# Side-chain swaps in a minibinder for DNA-binding protein G5P

The target was the DNA-binding protein G5P. Its site comprised a surface of β-strands, bordered by loops and short helical segments.

Target sequence: MLTIEIDALDGHIQSRTFAGQNGKSDRRVFWQVGYMNNGGRYPVRIEIPMEESQRAYTAGVYSIHPSSFQASKYNKIELNPFSIVLVPQKETKAA

Starting minibinder, 86 residues: GFRGLKEYIRYRIRRFERGARSPKVSPRDKAVFREAVRTARELLREVERAEASGEVDEEMFILSILVLMASKAKPAFTLLAYYFGD

Co-folded model of the target and the binder:
Amino acid sequence: MLTIEIDALDGHIQSRTFAGQNGKSDRRVFWQVGYMNNGGRYPVRIEIPMEESQRAYTAGVYSIHPSSFQASKYNKIELNPFSIVLVPQKETKAA
Amino acid sequence: GFRGLKEYIRYRIRRFERGARSPKVSPRDKAVFREAVRTARELLREVERAEASGEVDEEMFILSILVLMASKAKPAFTLLAYYFGD
Repeated sequence: MLTIEIDALDGHIQSRTFAGQNGKSDRRVFWQVGYMNNGGRYPVRIEIPMEESQRAYTAGVYSIHPSSFQASKYNKIELNPFSIVLVPQKETKAA
Repeated sequence: GFRGLKEYIRYRIRRFERGARSPKVSPRDKAVFREAVRTARELLREVERAEASGEVDEEMFILSILVLMASKAKPAFTLLAYYFGD
């Protein structure tokens, strides 16, 4: 099962601003660092796309909620980079 | 499967290349599209390697590639929406 781990040091949202042009507003991107476990030997560092109003994920292990997937314009399944939702794998063991 | 995943990656490469060539797109934003093309091409090579090896969990591997595309190319997806309504 594919999981994403968020380390305690990465429990915050990062951002970058791209300057607007020709009177258009600036564009901002938001993300949170995580580590994907995909069955390979080593975790893969990823930047989890986030939205400005979204609360940061706390440290822990997560799976990808099915709502994060969509059909592309040509009916290929893709992960929606604008609406990725992670769900905790185990919350009930927290004291 | 792997064939559908490769077709998807090639489609995204074409969209990012359009951004890199478009006169509507600033030089700085063209660089974002060019980086996304390089990333997508590397992912395509990873898929080809995994397909040839036959030693990967196909479903898990496909999911990981989709995550990496969304993660690594988010800036380019943002610019596709900004410039072309994608």

All structures and effects described here were computed predictions, not measurements. Each round altered the current lead, meaning the best design up to that point. Residues belong to the binder unless identified as the target's.

## Round 1: leucine in place of Gly4, isoleucine in place of Tyr8

In helix 1, Gly4 grazed target Lys76, while Tyr8 lay against that lysine and hydrogen-bonded to target Glu78. For predicted binding, the swaps were harmful. Both new side chains touched target Lys76, but isoleucine could not supply the hydrogen bond, a possible cost.

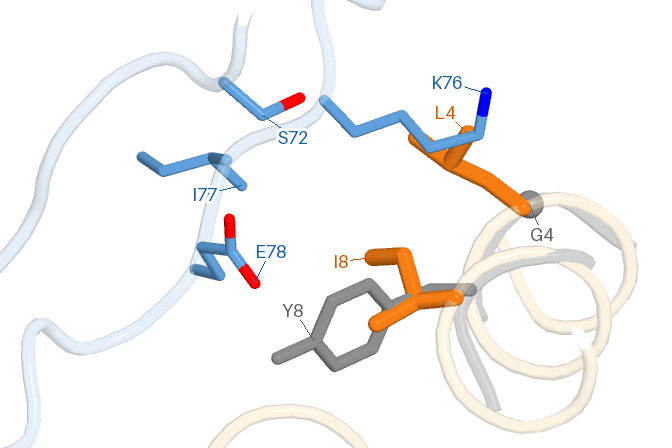
Leucine in place of Gly4 and isoleucine in place of Tyr8 near target Lys76 and Glu78, with old side chains gray, new ones orange and target residues blue. Throughout, dashed lines are the polar contacts of just the one model drawn; the text goes by what most predictions agree on, which may be fewer bonds.

## Round 2: lysine in place of Ala70, tyrosine in place of Phe77

In helix 3, Ala70 rested on target Leu79 and Pro81, and Phe77 on target Pro81 and Phe82. Engineered into the current lead, these swaps greatly loosened modelled binding. The variant could not be placed reliably; a charge and a hydroxyl may have suited this nonpolar patch poorly.

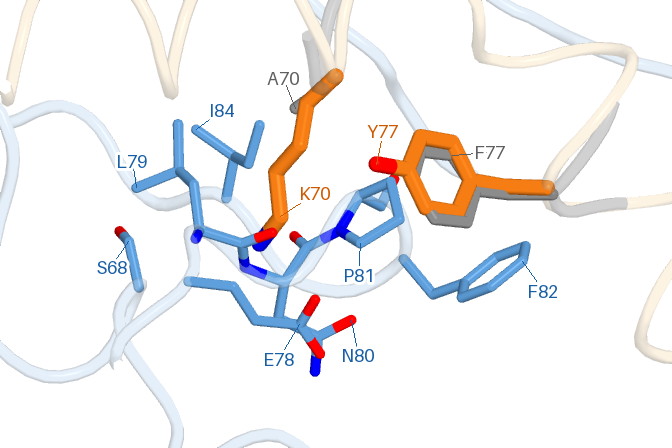
Lysine in place of Ala70 and tyrosine in place of Phe77, overlaid on the earlier pose near target Leu79, Pro81 and Phe82.

## Round 3: serine in place of Asp29, isoleucine in place of Thr78, arginine in place of Tyr82

Asp29 in helix 2 formed a salt bridge with target Arg27. In helix 3, Thr78 touched target Val29, and Tyr82 target Lys24 and Arg27. With these swaps, computed binding came out weaker. Ile78 reached further, but the bridge vanished and Arg82 sat near target Arg27, suggesting that repulsion had replaced attraction.

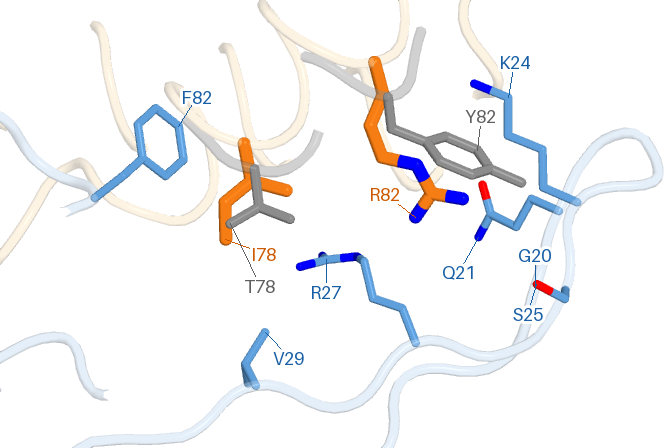
Isoleucine in place of Thr78 and arginine in place of Tyr82, near target Arg27 and Val29.

## Round 4: glutamate in place of Met60, alanine in place of Ser64

Early in helix 3, Met60 contacted target Met1, Leu2 and Asn38, while Ser64 met target Met36 and Asn38. With both swaps present, predicted binding was weaker than the current lead's. The pose was uncertain, though a carboxylate beside nonpolar groups was a plausible liability.

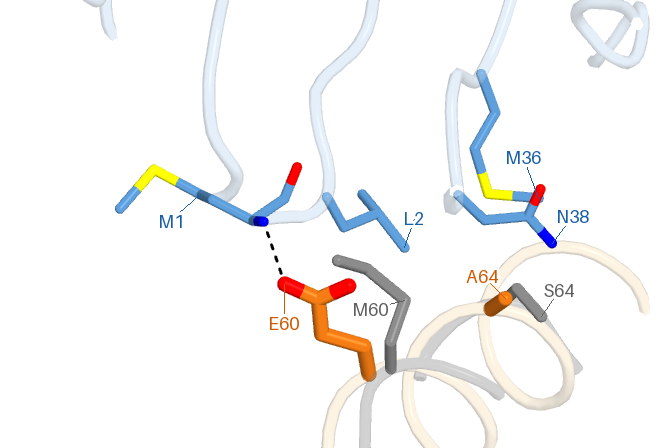
Glutamate in place of Met60 and alanine in place of Ser64, near target Met1, Met36 and Asn38.

## Round 5: isoleucine in place of Val32, leucine in place of Phe77, arginine in place of Tyr82

Val32 in helix 2 brushed target Phe18. Phe77 met target Pro81 and Phe82, and Tyr82 target Lys24 and Arg27. This variant was expected to bind far less tightly. No dependable pose emerged, but losing aromatic rings and adding positive charge near a basic patch may both have hurt.

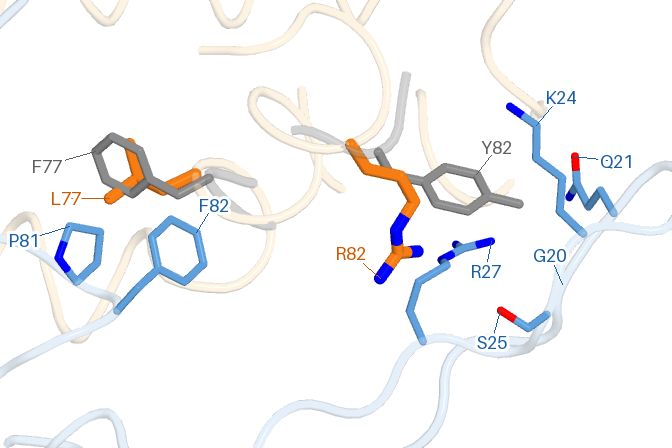
Leucine in place of Phe77 and arginine in place of Tyr82, overlaid on the earlier pose near target Arg27 and Pro81.

## Round 6: tyrosine in place of both Glu7 and Asp29

Glu7 in helix 1 formed a salt bridge with target Lys76, as Asp29 did with target Arg27. Predicted binding stayed about level, and the swaps were not kept. Tyr7 leaned on target Tyr74 and Tyr29 on target Phe18, so aromatic packing perhaps offset the lost bridges.

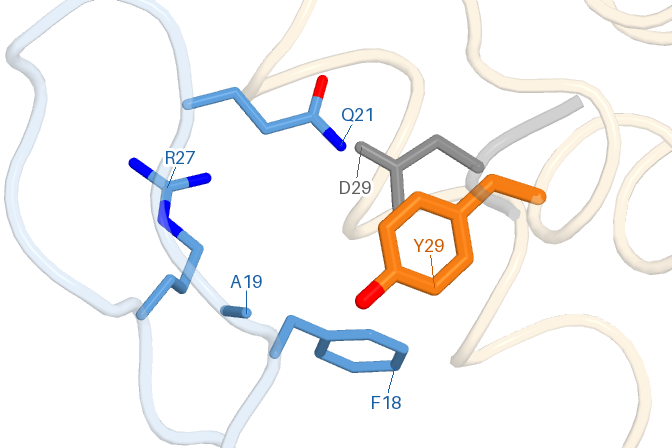
Tyrosine in place of Asp29, near target Phe18 and Arg27.

## Round 7: threonine in place of Met60, methionine in place of Ser64

Met60 and Ser64 shared target Asn38, with Met60 also reaching the target's N-terminus. For modelled binding, the pair of swaps was harmful. The contacts could not be established, although threonine's smaller nonpolar surface may have contributed.

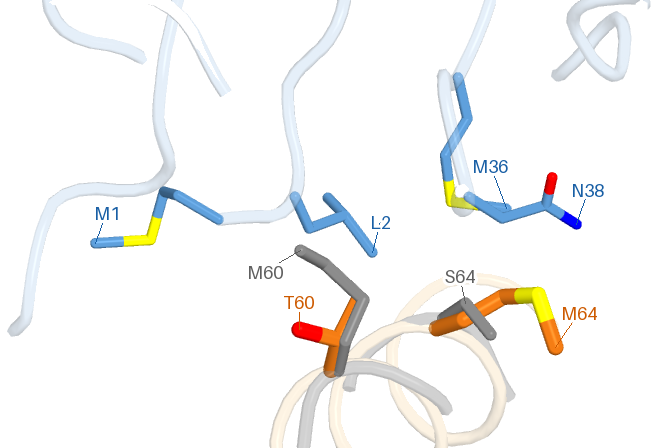
Threonine in place of Met60 and methionine in place of Ser64, near target Met1, Met36 and Asn38.

## Round 8: glutamate in place of Met60, lysine in place of Leu68

Met60 lay against target Met1, Leu2 and Asn38, and Leu68, two turns along, against target Met36. Built into the current lead, the swaps sharply loosened predicted binding. The placement was doubtful, perhaps because burying either charge would mean stripping away its water.

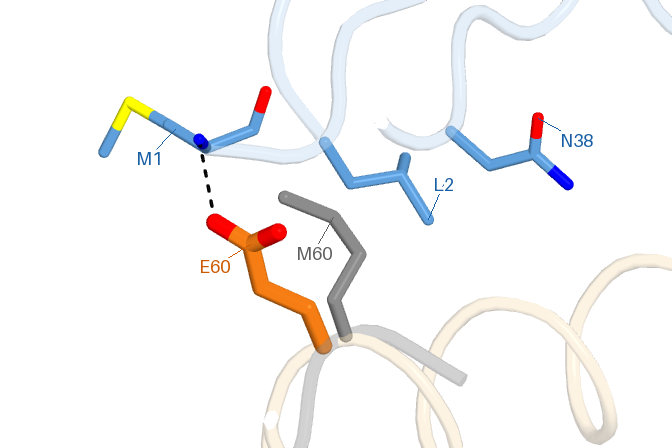
Glutamate in place of Met60, near target Met1, Leu2 and Asn38.

## Round 9: lysine in place of Tyr8, histidine in place of Ser26, valine in place of Ser71

Tyr8 hydrogen-bonded to target Glu78, loop residue Ser26 to target Gln21, and Ser71 in helix 3 to the backbone of target Glu47. Computed binding came out much weaker. Valine had no hydroxyl for the backbone bond, but without a trustworthy pose the cause remained open.

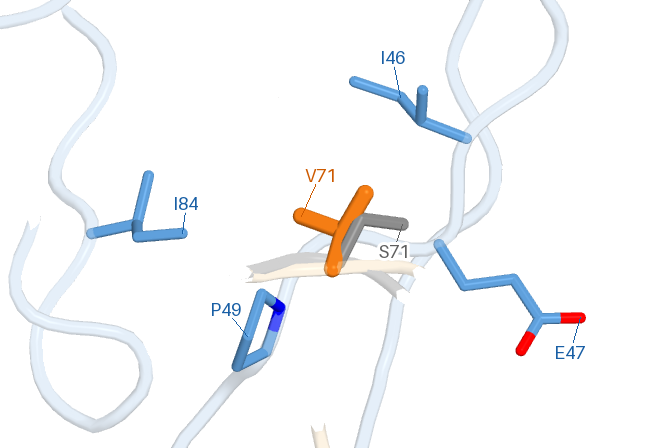
Valine in place of Ser71, near target Ile46 and Glu47.

## Round 10: glutamate in place of Arg28, isoleucine in place of Met60

Arg28 in helix 2 made no lasting contact, whereas Met60 touched target Met1, Leu2 and Asn38. With both swaps present, predicted binding was stronger, and this variant became the current lead. Ile60 stayed on target Asn38, to which Ser64 gained a hydrogen bond, while Ser26 lost its bond to target Gln21. Compact, nonpolar isoleucine may have seated the helix better, though Glu28, also lacking a lasting contact, could have helped indirectly.

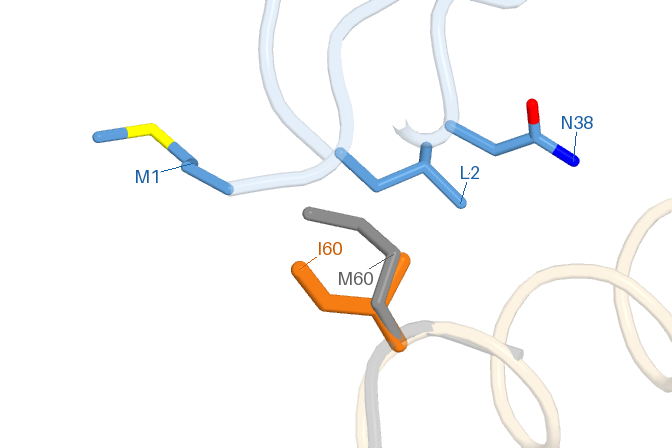
Isoleucine in place of Met60, near target Met1, Leu2 and Asn38.

## Round 11: serine in place of Arg14, alanine in place of Val67

Arg14 in helix 1 skimmed target Tyr74, and Val67 in helix 3 pressed against target Met36 and Leu79. The variant was predicted to bind far less tightly than the current lead. Ser14 held no contact, and Ala67 scarcely reached target Met36, Ile46 and Leu79, probably leaving a hydrophobic hollow underfilled.

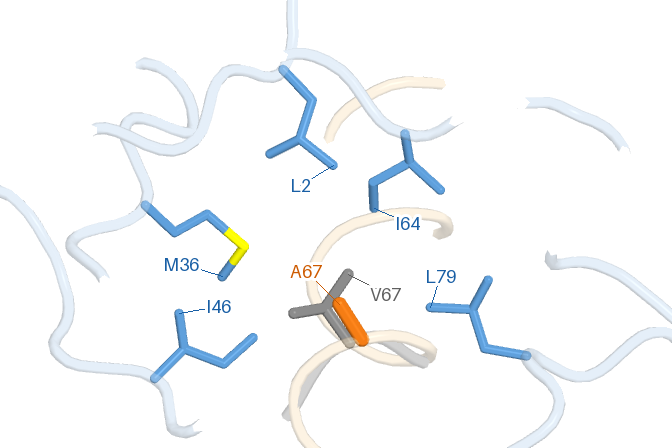
Alanine in place of Val67, near target Met36, Ile46 and Leu79.

## Round 12: alanine in place of Ser26, lysine in place of Leu68

Ser26 grazed target Gln21, and Leu68 rested on target Met36. Modelled binding went down. Ala26 settled against target Gln21 and Lys68 against target Met36 and Val44, but a charge among nonpolar groups likely cost more than the contacts repaid.

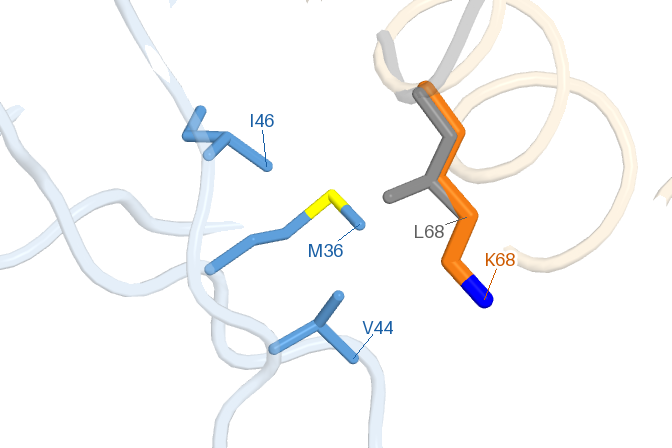
Lysine in place of Leu68, near target Met36 and Val44.

## Round 13: glutamate in place of Lys24, alanine in place of Leu63

The binder's loop residue Lys24 had no consistent target partner, while Leu63 in helix 3 met target Leu2 and Phe69. For predicted binding, the swaps were harmful. Glu24 stayed unengaged and Ala63 retained only target Phe69, suggesting that leucine's reach mattered.

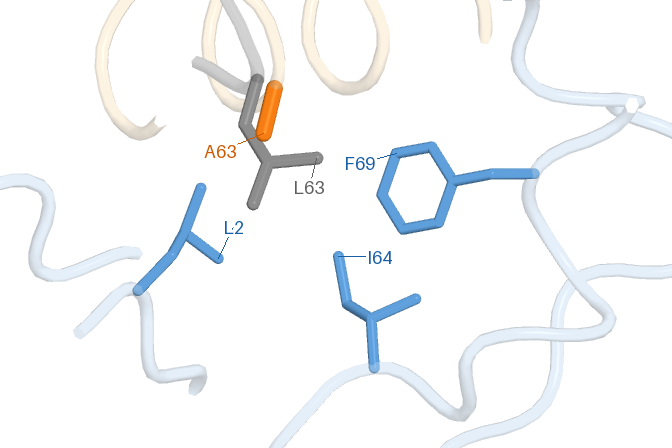
Alanine in place of Leu63, near target Leu2 and Phe69.

## Round 14: histidine in place of Ser64, methionine in place of Ala70, arginine in place of Lys74

Ser64 hydrogen-bonded to target Asn38, and Ala70 touched target Leu79 and Pro81. Lys74, also in helix 3, lay along target Pro49, Pro81 and Phe82, with backbone hydrogen bonds and a salt bridge to target Glu51. Together, the swaps greatly loosened computed binding. His64 preserved its bond, but Met70 shifted to target Pro49, Pro81 and Ile84, and Arg74 kept only target Pro49. The combined bulk may have displaced the helix.

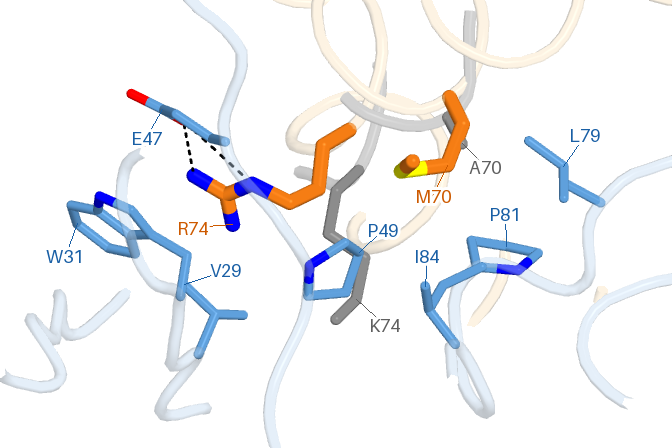
Methionine in place of Ala70 and arginine in place of Lys74, near target Pro49 and Pro81.

## Round 15: tyrosine in place of Ser71, valine in place of Thr78, methionine in place of Tyr83

Along helix 3, Ser71 bonded to the backbone of target Glu47, Thr78 touched target Val29, and Tyr83 brushed target Gln21 and Arg27. Predicted binding came out much weaker. The pose was unresolved, but tyrosine may have been too large so near the target's backbone.

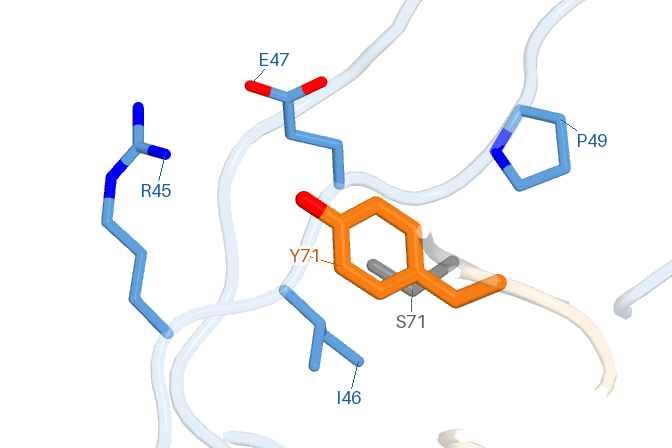
Tyrosine in place of Ser71, near target Ile46 and Glu47.

## Round 16: valine in place of Glu7, tyrosine in place of both Ser64 and Ser71

Glu7 paired with target Lys76, and the serines hydrogen-bonded to target Asn38 and Glu47. With these swaps present, modelled binding was far weaker. Again no reliable placement emerged, consistent with rings crowding spaces that had held serine.

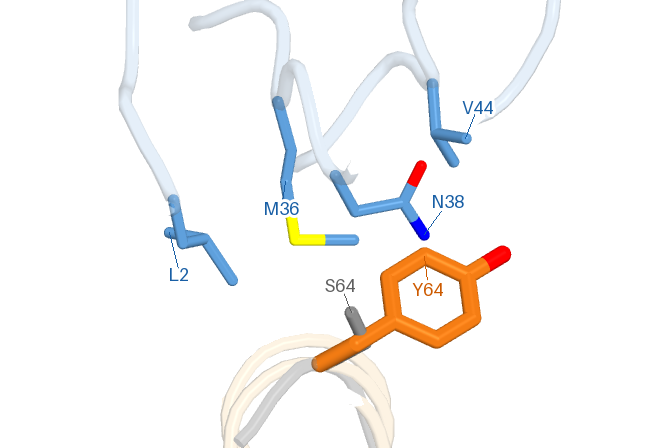
Tyrosine in place of Ser64, overlaid on the earlier pose near target Met36 and Asn38.

## Round 17: aspartate in place of Glu7, threonine in place of Ile60

Glu7 bridged to target Lys76, and Ile60 touched target Asn38. This variant was expected to bind less tightly. The shorter Asp7 lost the bridge, while Thr60 kept its contact. Since round 6 had tolerated losing that bridge, polarity at binder position 60 was a reasonable suspect.

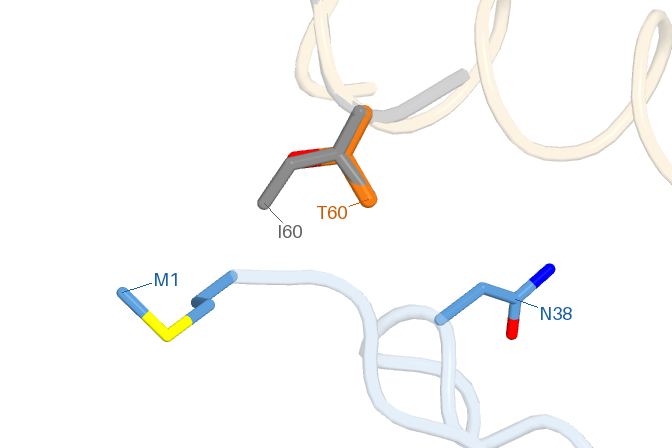
Threonine in place of Ile60, near target Met1 and Asn38.

## Round 18: tryptophan in place of Glu7, isoleucine in place of Val67, histidine in place of Lys74

Glu7 paired with target Lys76, Val67 met target Met36 and Leu79, and Lys74 engaged target Pro49, Met50, Glu51, Pro81 and Phe82. Predicted binding went up greatly, and all three swaps entered the current lead.

Ile67 contacted target Leu2, Met36, Ile46 and Ile64, plausibly filling the hollow that alanine had left open. His74 lay against target Val29, Trp31 and Pro49 and hydrogen-bonded to target Glu47, its ring offering both a flat face and polar nitrogens. Trp7 only grazed target Lys76. Nearby, Tyr8 moved its hydrogen bond to the backbone of target Leu79, and Arg12 lost its bridge to target Glu78. Better packing by helix 3 was a likely explanation, but no swap was tested alone.

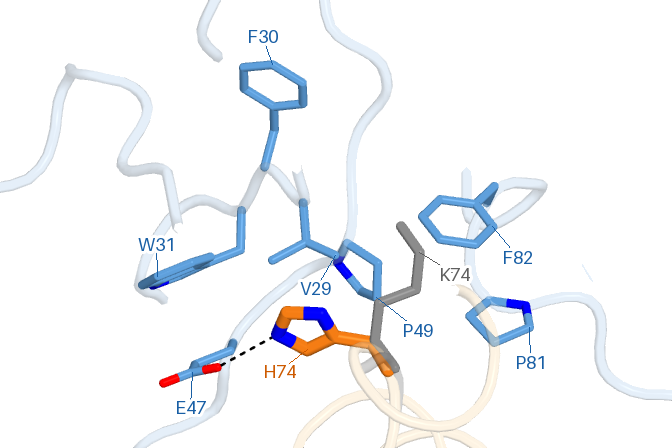
Histidine in place of Lys74, near target Val29, Trp31, Glu47 and Pro49.

## Round 19: phenylalanine in place of both Ser64 and Tyr82, valine in place of Leu68

Ser64 hydrogen-bonded to target Asn38 and Tyr82 to the backbone of target Gln21, while Leu68 rested on target Met36. For computed binding, the swaps were harmful. Phe64 spread onto target Leu2 and Val44, but both hydrogen bonds disappeared and Val68 hardly reached target Met36. These losses apparently outweighed the extra packing.

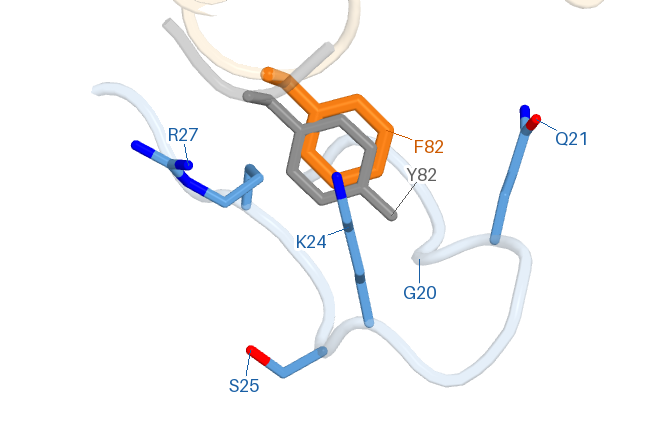
Phenylalanine in place of Tyr82, near target Gln21, Lys24 and Arg27.

## The resulting design and the target's preferences

The best design came from round 18 and was predicted to bind far better than the start, with a confidently modelled interface. It carried Glu28 and Ile60 from round 10, together with Trp7, Ile67 and His74.

Final sequence: GFRGLKWYIRYRIRRFERGARSPKVSPEDKAVFREAVRTARELLREVERAEASGEVDEEIFILSILILMASKAHPAFTLLAYYFGD

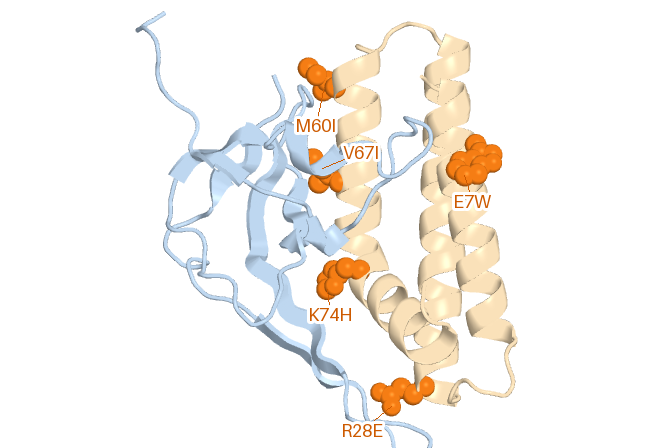
The final complex, with the target pale blue, the binder pale orange and side chains that differ from the start as orange spheres.

The predictions favored an interface carried by binder helix 3, although swaps always came in groups, so each preference was an inference. Substantial nonpolar side chains suited Ile60, Leu63, Ile67 and Leu68, facing the patch around target Leu2, Met36 and Ile46. Small residues suited Ser64, Ala70 and Ser71, with the serines supplying hydrogen bonds. Further along, the favored residues had rings: His74 by target Trp31 and Glu47, Phe77 on target Pro81, and Tyr82 bonding to the backbone of target Gln21.

Peripheral salt bridges appeared replaceable. What the predictions disfavored in the binder was charge at positions 60, 68 or 70, threonine at 60, shorter side chains at 63, 67 or 68, bulk at 64, 70 or 71, and positive charge beside target Arg27.